# An antibody Fv against a Sphingomonas antitoxin domain protein

Our target was the antitoxin Xre/MbcA/ParS-like toxin-binding domain-containing protein from Sphingomonas.

Target sequence: MPADSAERQGRVTTLAWRLLGGRDEAMAFLNNHDEMLGGRPLDLAVASVEGCEAVERAIAAKAVA

Starting Fv, numbered sequentially along each chain: VH: QVQLQQSGPRLVRPSQTLSLTCAISGDSITSSGYIWSWIRQSPSRGLEWLGRTTYSDGWQNDYAVSVKSRITVNPDTSRNQFTLQLNSVTPEDTALYYCARTSVPVRSTDELKSYWGQGTLVTVSS VL: QSALTQPASVSGSPGQSITISCTGTSSDIGRYDPVSWYQQHPDKAPKVLLYEVSKRTSGVSSRFSGSKSGNTASLTISGLQAEDQADYHCSSLTSNLQVVFGGGTKLTVL

The predicted pose of the binder on its target:
């Protein structure tokens, strides 16, 4: 895997683990089709910088106080 | 069914450590899919988020930048509670403190559910 | 200090619609859809009305709706009722994953 793609994968995985309340919840979000994002979040993050930022926004949006 | 019951002192002197406890009934603090938070409210500052802890392959904490050097959130699984410790308090830390549990709706069919404690008014004064 | 700006107060008559604004910067509201709205009655803890800009929590009337344009989020309450009289707080996340709140808006139903 290219280094930039691996970095983006690590970023979204780490963020999901921190904010989504558990490992199973993080993997469920990252591996399943998301209608707002238009794809599988992990694939989107790996594919481009823009995809990664969109996935990070979607994860952050779920972290309500 | 789920309830968050707060306890702790109402008066703390400047430079001391403020310690508050949030006890959970009706569910386990290790239940998956929740964020456990401390929030405070004062007339001058409004609502302020202080930090959160999540159970994800162990406990993970995130703290507000404004208090990061002084705050610790400690889960206690044996007592089914989590605590706030805020070191070196000043009168600016006088506030009504809340704990909260908020679900994380990771699936499109999930709904957000949030439960807050009753609040603890803490005065920091000599 | 509040990172999000709300009007201090708004008022309306029963049956009317009102809108409460919440304005931030591109690093909090404009880049993300992490806007939530809380209702707080006197002497009560806040409760979440809306999250992710426009999604209602269970039991919240469809009279409450949310939207965002640029750096401004809006909460609209239609068919105003006496029970809607409360404080309303918006909240968002910064790019550094800090939760921030607006200063709050006191809604008076006249």
């Amino acid at each position: 895997m290219p280094a930039d793609s691996a970095e983006r994968q690590g970023r979204v995985t780490t963020l999901a683990w921190r904010l989504l309340g558990g490992r199973d919840e993080a993997m469920a979000f990252l591996n399943n089709h998301d209608e707002m994002l238009g794809g599988r979040p992990l694939d989107l993050a790996v594919a481009s910088v823009e995809g990664c930022e969109a996935v990070e926004r979607a994860i952050a949006a779920k972290a309500v106080a | 069914q789920v309830q968050l019951q707060q306890s702790g002192p109402r008066l703390v002197r400047p430079s001391q450590t403020l310690s508050l406890t949030c006890a959970i009934s009706g569910d386990s603090i290790t239940s998956s899919g929740y964020i456990w938070s401390w929030i405070r409210q004062s007339p001058s500052r409004g609502l302020e988020w202080l930090g959160r802890t999540t159970y994800s392959d162990g406990w993970q904490n995130d703290y507000a930048v404004s208090v990061k050097s002084r705050i610790t959130v400690n889960p206690d699984t044996s007592r089914n509670q989590f605590t706030l410790q805020l070191n070196s308090v000043t009168p600016e830390d006088t506030a009504l403190y809340y704990c909260a549990r908020t679900s994380v709706p990771v699936r499109s069919t999930d709904e957000l559910k949030s439960y807050w404690g009753q609040g603890t008014l803490v005065t920091v004064s000599s | 200090q509040s990172a999000l700006t709300q009007p201090a107060s708004v008022s309306g008559s029963p049956g009317q619609s009102i809108t409460i604004s919440c304005t931030g910067t591109s690093s909090d509201i404009g880049r993300y859809d992490p806007v939530s709205w809380y209702q707080q009655h006197p002497d009560k803890a806040p409760k979440v009305l809306l999250y992710e800009v426009s999604k209602r929590t269970s039991g919240v009337s469809s009279r409450f709706s949310g939207s965002k344009s640029g750096n401004t989020a809006s909460l609209t309450i239609s068919g105003l009722q006496a029970e809607d009289q409360a404080d309303y707080h918006c909240s968002s996340l910064t790019s550094n994953l800090q939760v921030v709140f607006g200063g709050g808006t006191k809604l008076t139903v006249l």

All the structures and binding effects here were predicted by computation, and none was measured.

## Light-chain CDR-L1 and CDR-L3

We begin with light-chain Tyr32→Trp + Val99→Phe, whose predicted engagement of the target intensified. In CDR-L1, the tyrosine had rested on target Arg57, whereas the tryptophan lay against Leu37 and Ala54. In CDR-L3, the valine had touched target Ala65, and the phenylalanine reached Ala63 and Val64. Larger aromatic side chains plausibly buried more nonpolar surface, but they arrived together, so we cannot credit either alone. This variant became the reference, the design to beat.

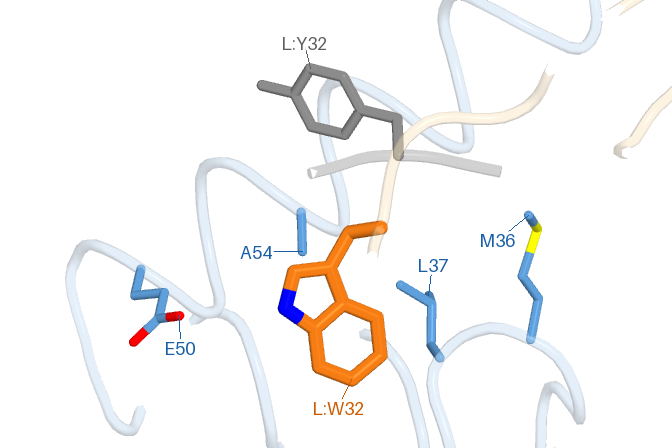
Light-chain Tyr32→Trp, with the old binder laid onto the new pose, the old side chain gray, the new one orange, and target Met36, Leu37, Glu50 and Ala54 blue. In every panel, a dashed line is a polar contact in that particular model; the text follows the consensus of the predictions, so the two can differ.

The light-chain Leu97→Phe variant was expected to bind about as well as the reference. This CDR-L3 position moved from target Arg57 and Ala60 to Leu15, Arg18 and Leu19. Meanwhile, heavy-chain Arg52 gained a hydrogen bond to the backbone of target Val64, and light-chain Leu93 left target Ala60. The gains and losses may have cancelled, and the leucine stayed.

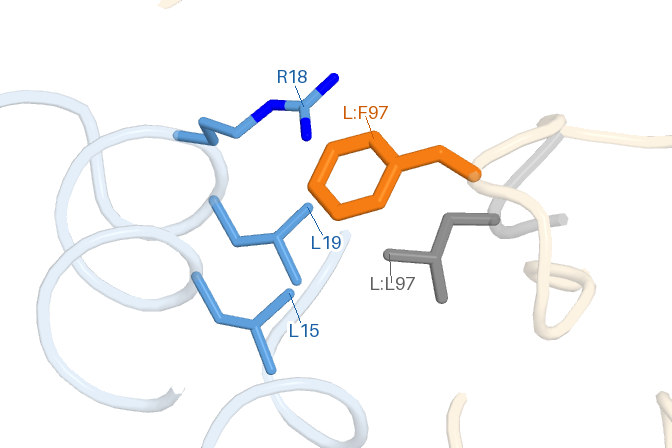
Light-chain Leu97→Phe beside target Leu15, Arg18 and Leu19, with the old binder overlaid on the new pose.

## Heavy-chain CDR-H1 and the target's C-terminal end

For heavy-chain Tyr34→Ala, the computed effect on engagement was a large improvement. Notice how little this CDR-H1 residue touched: the tyrosine had no lasting target contact, and the alanine only grazed target Gly21. Elsewhere, however, heavy-chain Ile35 settled on target Gly21, heavy-chain Val104 on target Val64, and light-chain Leu93 on target Leu19, although heavy-chain Pro105 lost its backbone hydrogen bond to target Lys62. My reading is that the bulky ring had prevented a closer fit. This variant became the reference.

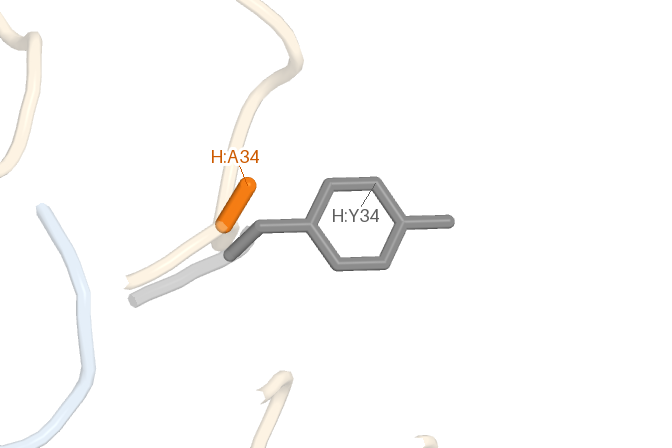
Heavy-chain Tyr34→Ala, with the old binder overlaid on the new pose and no target residue near enough to draw.

With heavy-chain Leu112→Asp + light-chain Phe99→Gly, predicted engagement waned sharply. The CDR-H3 leucine had covered target Val64, and the CDR-L3 phenylalanine had spanned target Ala63, Val64 and Ala65. The variant could not be placed reliably on the target, so I have no new contacts to describe. Adding a charge and deleting a ring probably deprived this nonpolar tail of its cover, though we cannot divide the blame. Neither replacement was kept.

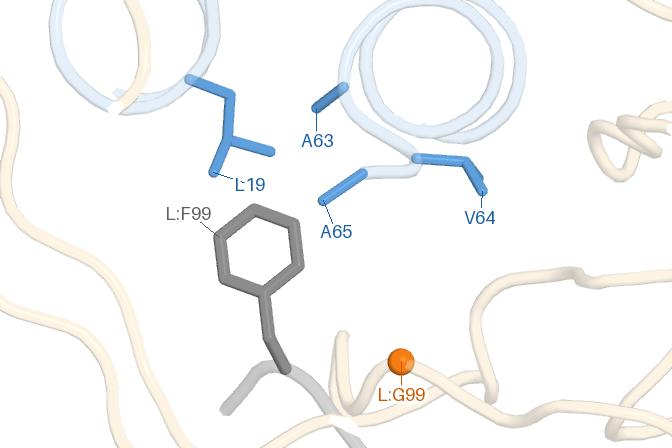
Light-chain Phe99→Gly with target Leu19, Ala63, Val64 and Ala65.

The light-chain Asp33→Gly variant was predicted to bind much as the reference did. Neither residue held a steady target contact from this CDR-L1 position. Light-chain Trp32 came away from target Leu15, while light-chain Lys55 no longer sat close to the like charge of target Lys62. Perhaps less repulsion offset less packing. The aspartate remained.

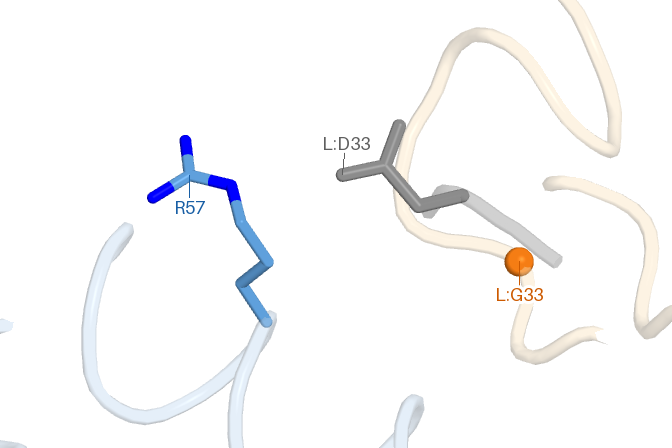
Light-chain Asp33→Gly with target Arg57.

## Around heavy-chain CDR-H2 and the light-chain framework

The modelled effect of heavy-chain Gly33→Glu + Ser56→Arg was greatly reduced engagement. In CDR-H1, Gly33 had used its backbone to hydrogen-bond with target Glu25 and the backbone of target Gly21. The glutamate lost both bonds and lay against Glu25, acid beside acid. In CDR-H2, Ser56 had touched target Gly22 and bonded to the Arg23 backbone. The arginine still touched Gly22, but bonded instead to the backbones of target Trp17 and Arg18 and leaned on both residues.

Heavy-chain Pro105 also regained its bond to target Lys62, while heavy-chain Arg107 left target Ala28. I suspect that small residues suited the close approach to the target's glycine turn, although either replacement could have caused the loss. Both were dropped.

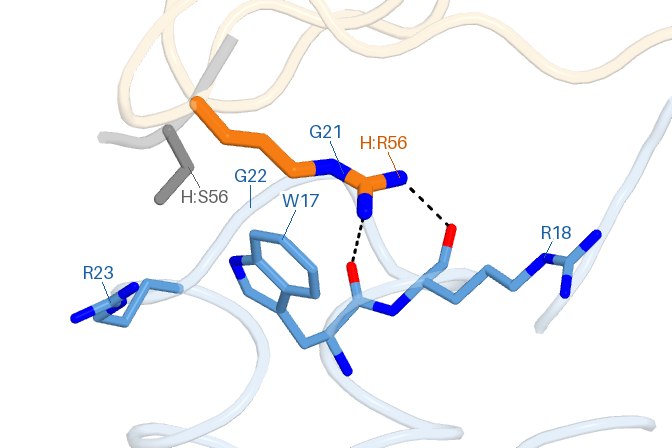
Heavy-chain Ser56→Arg with target Trp17, Arg18, Gly21, Gly22 and Arg23.

Predicted engagement by the heavy-chain Gln60→Asp + light-chain Tyr51→Trp variant fell steeply. Position 60, in CDR-H2, had no stable target contact before or after. The framework tyrosine had just brushed target Val64, and the tryptophan made no consistent contact. The binder adopted a different pose, but these local contacts did not explain why. The reference stood.

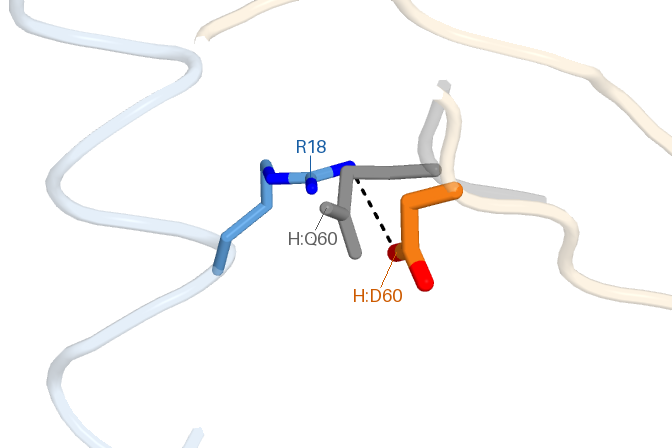
Heavy-chain Gln60→Asp with target Arg18, the old binder overlaid on the new pose.

## Light-chain CDR-L1 and the facing helix

The light-chain Arg31→Gly variant was expected to bind about as avidly as the reference. The arginine had only skimmed target Glu53 and Arg57, and the glycine kept neither contact. Light-chain Pro34 picked up target Ala63, while light-chain Trp32 lost target Leu15. The long CDR-L1 side chain apparently contributed little, but the replacement was not carried forward.

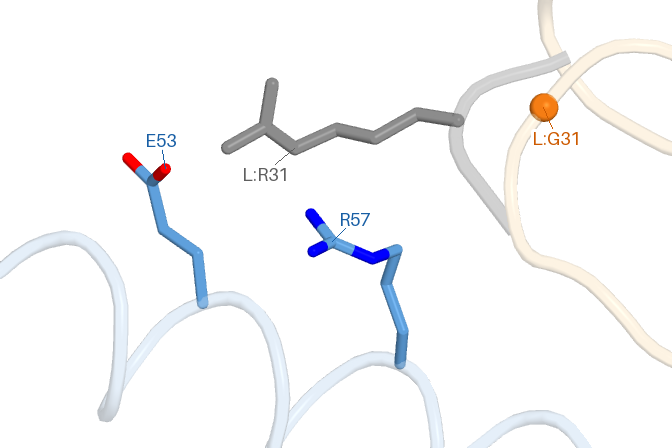
Light-chain Arg31→Gly with target Glu53 and Arg57.

For light-chain Pro34→Ala, the predicted effect was improved engagement. The proline had made no persistent contact, whereas the alanine sat against target Ala61. Heavy-chain Pro105 recovered its backbone hydrogen bond to target Lys62, and light-chain Tyr51 and Leu93 closed on target Val64 and Ala63, respectively. Light-chain Trp32 left target Leu15, and target Lys62 lost both its salt bridge with light-chain Glu52 and its like-charged neighbour, light-chain Lys55. Removing proline's rigid ring may have let CDR-L1 settle against the helix. This variant became the reference.

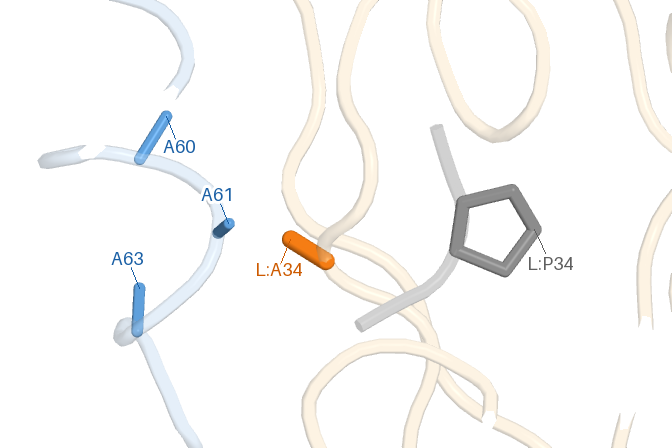
Light-chain Pro34→Ala with target Ala60, Ala61 and Ala63.

With heavy-chain Ser103→Thr + light-chain Trp32→Tyr, computed engagement persisted essentially unchanged. Neither serine nor threonine held the target from that CDR-H3 position. In CDR-L1, tryptophan had covered target Glu56, Arg57 and Ala60, and tyrosine retained the latter two. Either ring seemed adequate here, which hints, without proving it, that light-chain Phe99 mattered more in our first variant. The reference was retained.

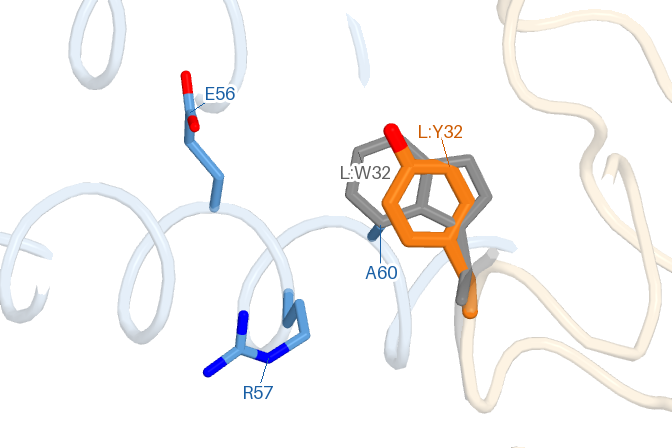
Light-chain Trp32→Tyr with target Glu56, Arg57 and Ala60.

## Around heavy-chain CDR-H3

The heavy-chain Val106→Ile + light-chain Leu97→Val variant was predicted to bind on a par with the reference. In CDR-H3, isoleucine kept valine's contacts with target Leu20 and Glu25, adding Ala28, Phe29 and a backbone hydrogen bond to Lys62. In CDR-L3, valine kept target Leu15 and Arg18 and added Leu19. However, light-chain Ala34 lost target Ala61, and light-chain Lys68 approached the like-charged target Arg57. Those costs may have absorbed the gains, and neither replacement went forward.

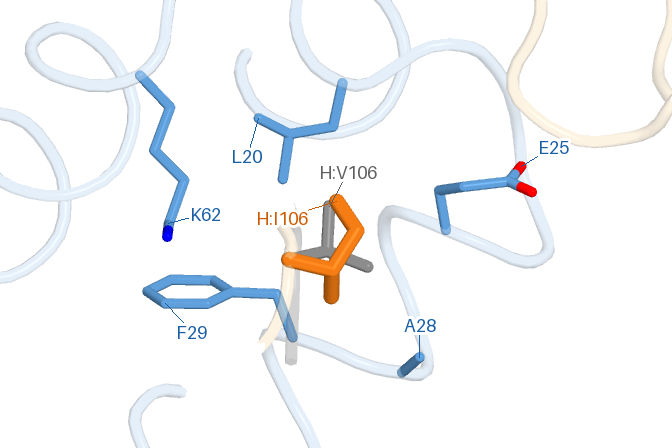
Heavy-chain Val106→Ile with target Leu20, Glu25, Ala28, Phe29 and Lys62.

Heavy-chain Arg107→Glu left modelled engagement comparable to that of the reference. The arginine had grazed target Ala28, and the glutamate grazed Ala28 and Asn32. Reversing the charge probably mattered little because this CDR-H3 position lay at the rim of the interface. The arginine stayed.

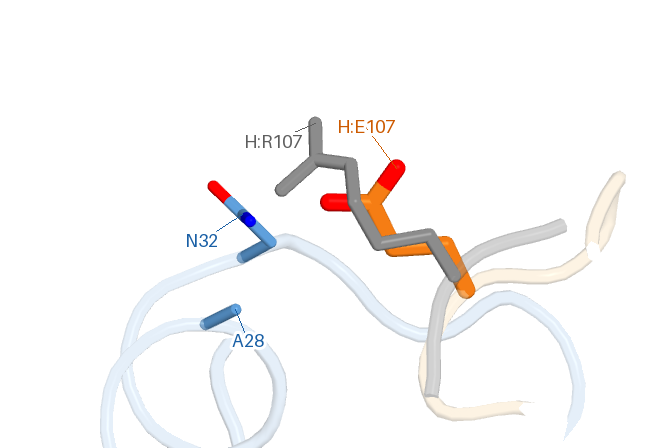
Heavy-chain Arg107→Glu with target Ala28 and Asn32.

Predicted engagement by the heavy-chain Val104→Ala variant held roughly steady. Valine had contacted target Leu20, Lys62 and Val64, while alanine reached only Leu20. Within the same loop, heavy-chain Thr102 lost target Val64 and heavy-chain Val106 lost target Leu20. You might expect a penalty for that, and the contacts did not explain its absence. The reference kept its valine.

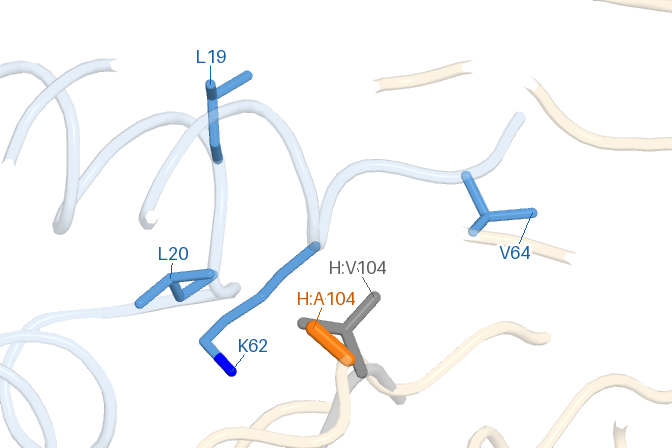
Heavy-chain Val104→Ala with target Leu19, Leu20, Lys62 and Val64.

## Near target Arg57 and Arg18

The light-chain Gly30→Asp variant was expected to bind much like the reference. The CDR-L1 glycine had no regular partner on the target, and the aspartate only brushed target Arg57, while light-chain Leu93 slipped off target Ala63. The opposite charges presumably met too loosely to help, and the glycine remained.

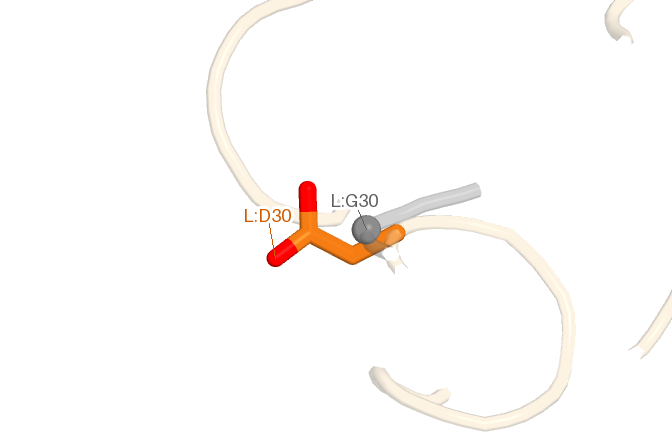
Light-chain Gly30→Asp, with no target residue near enough to draw.

For heavy-chain Thr54→Arg, the computed effect on engagement was negligible. In CDR-H2, the threonine had rested on target Gly21. The arginine kept that contact, lay against target Arg18 and hydrogen-bonded to the Trp17 backbone. But heavy-chain Asp62 lost its packing against Arg18, and heavy-chain Arg52 now sat close to that same target arginine. Crowded positive charges may have offset the new bond. The threonine stayed.

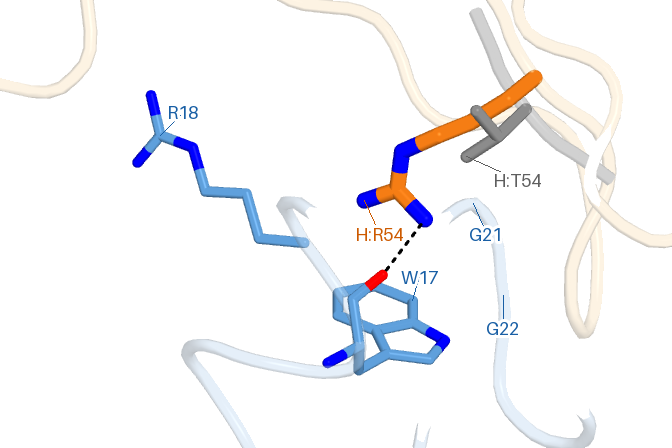
Heavy-chain Thr54→Arg with target Trp17, Arg18, Gly21 and Gly22.

## The interface as a whole

The best design overall carried heavy-chain Tyr34→Ala with light-chain Tyr32→Trp + Pro34→Ala + Val99→Phe. Its interface was modelled with confidence, and its predicted binding was far better than that of the starting Fv.

Its sequence: VH: QVQLQQSGPRLVRPSQTLSLTCAISGDSITSSGAIWSWIRQSPSRGLEWLGRTTYSDGWQNDYAVSVKSRITVNPDTSRNQFTLQLNSVTPEDTALYYCARTSVPVRSTDELKSYWGQGTLVTVSS VL: QSALTQPASVSGSPGQSITISCTGTSSDIGRWDAVSWYQQHPDKAPKVLLYEVSKRTSGVSSRFSGSKSGNTASLTISGLQAEDQADYHCSSLTSNLQFVFGGGTKLTVL

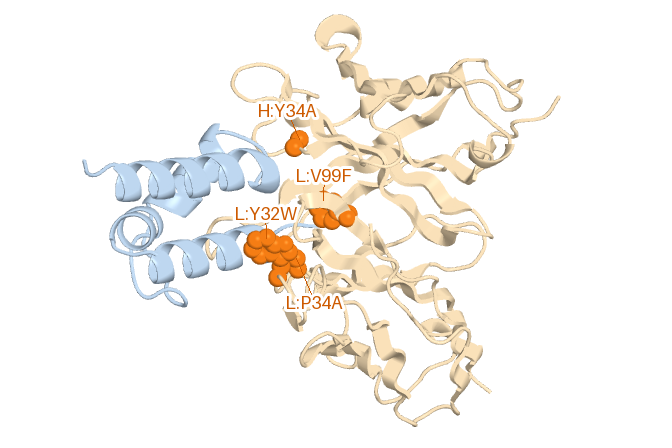
The whole final complex, with the target pale blue, the binder pale orange, and side chains that differ from the start as orange spheres.

So what did this target want? The predictions favored nonpolar cover for its Ala63, Val64 and Ala65 tail, supplied by residues including heavy-chain Leu112 and light-chain Tyr51, Leu93, Phe99 and Phe101. Along the target's helices, they accepted either tryptophan or tyrosine at light-chain 32, and hydrophobic side chains of differing sizes at light-chain 97 and heavy-chain 104 and 106.

They also favored small residues where the partners drew close, especially alanine at position 34 of each chain. Around the target's glycine turn, the preferred design kept hydrogen bonds from heavy-chain Ser32, Gly33 and Ser56, flanked by salt bridges from heavy-chain Asp57 and Asp62 to target Arg23 and Arg18, respectively.

The warnings all came from paired replacements. The predictions argued against trading the tail's nonpolar cover for aspartate and glycine, putting long charged side chains at heavy-chain 33 and 56, or combining heavy-chain Asp60 with light-chain Trp51. Extra contacts alone did not ensure a gain, and what the predictions favored was a close fit with the nonpolar tail well covered.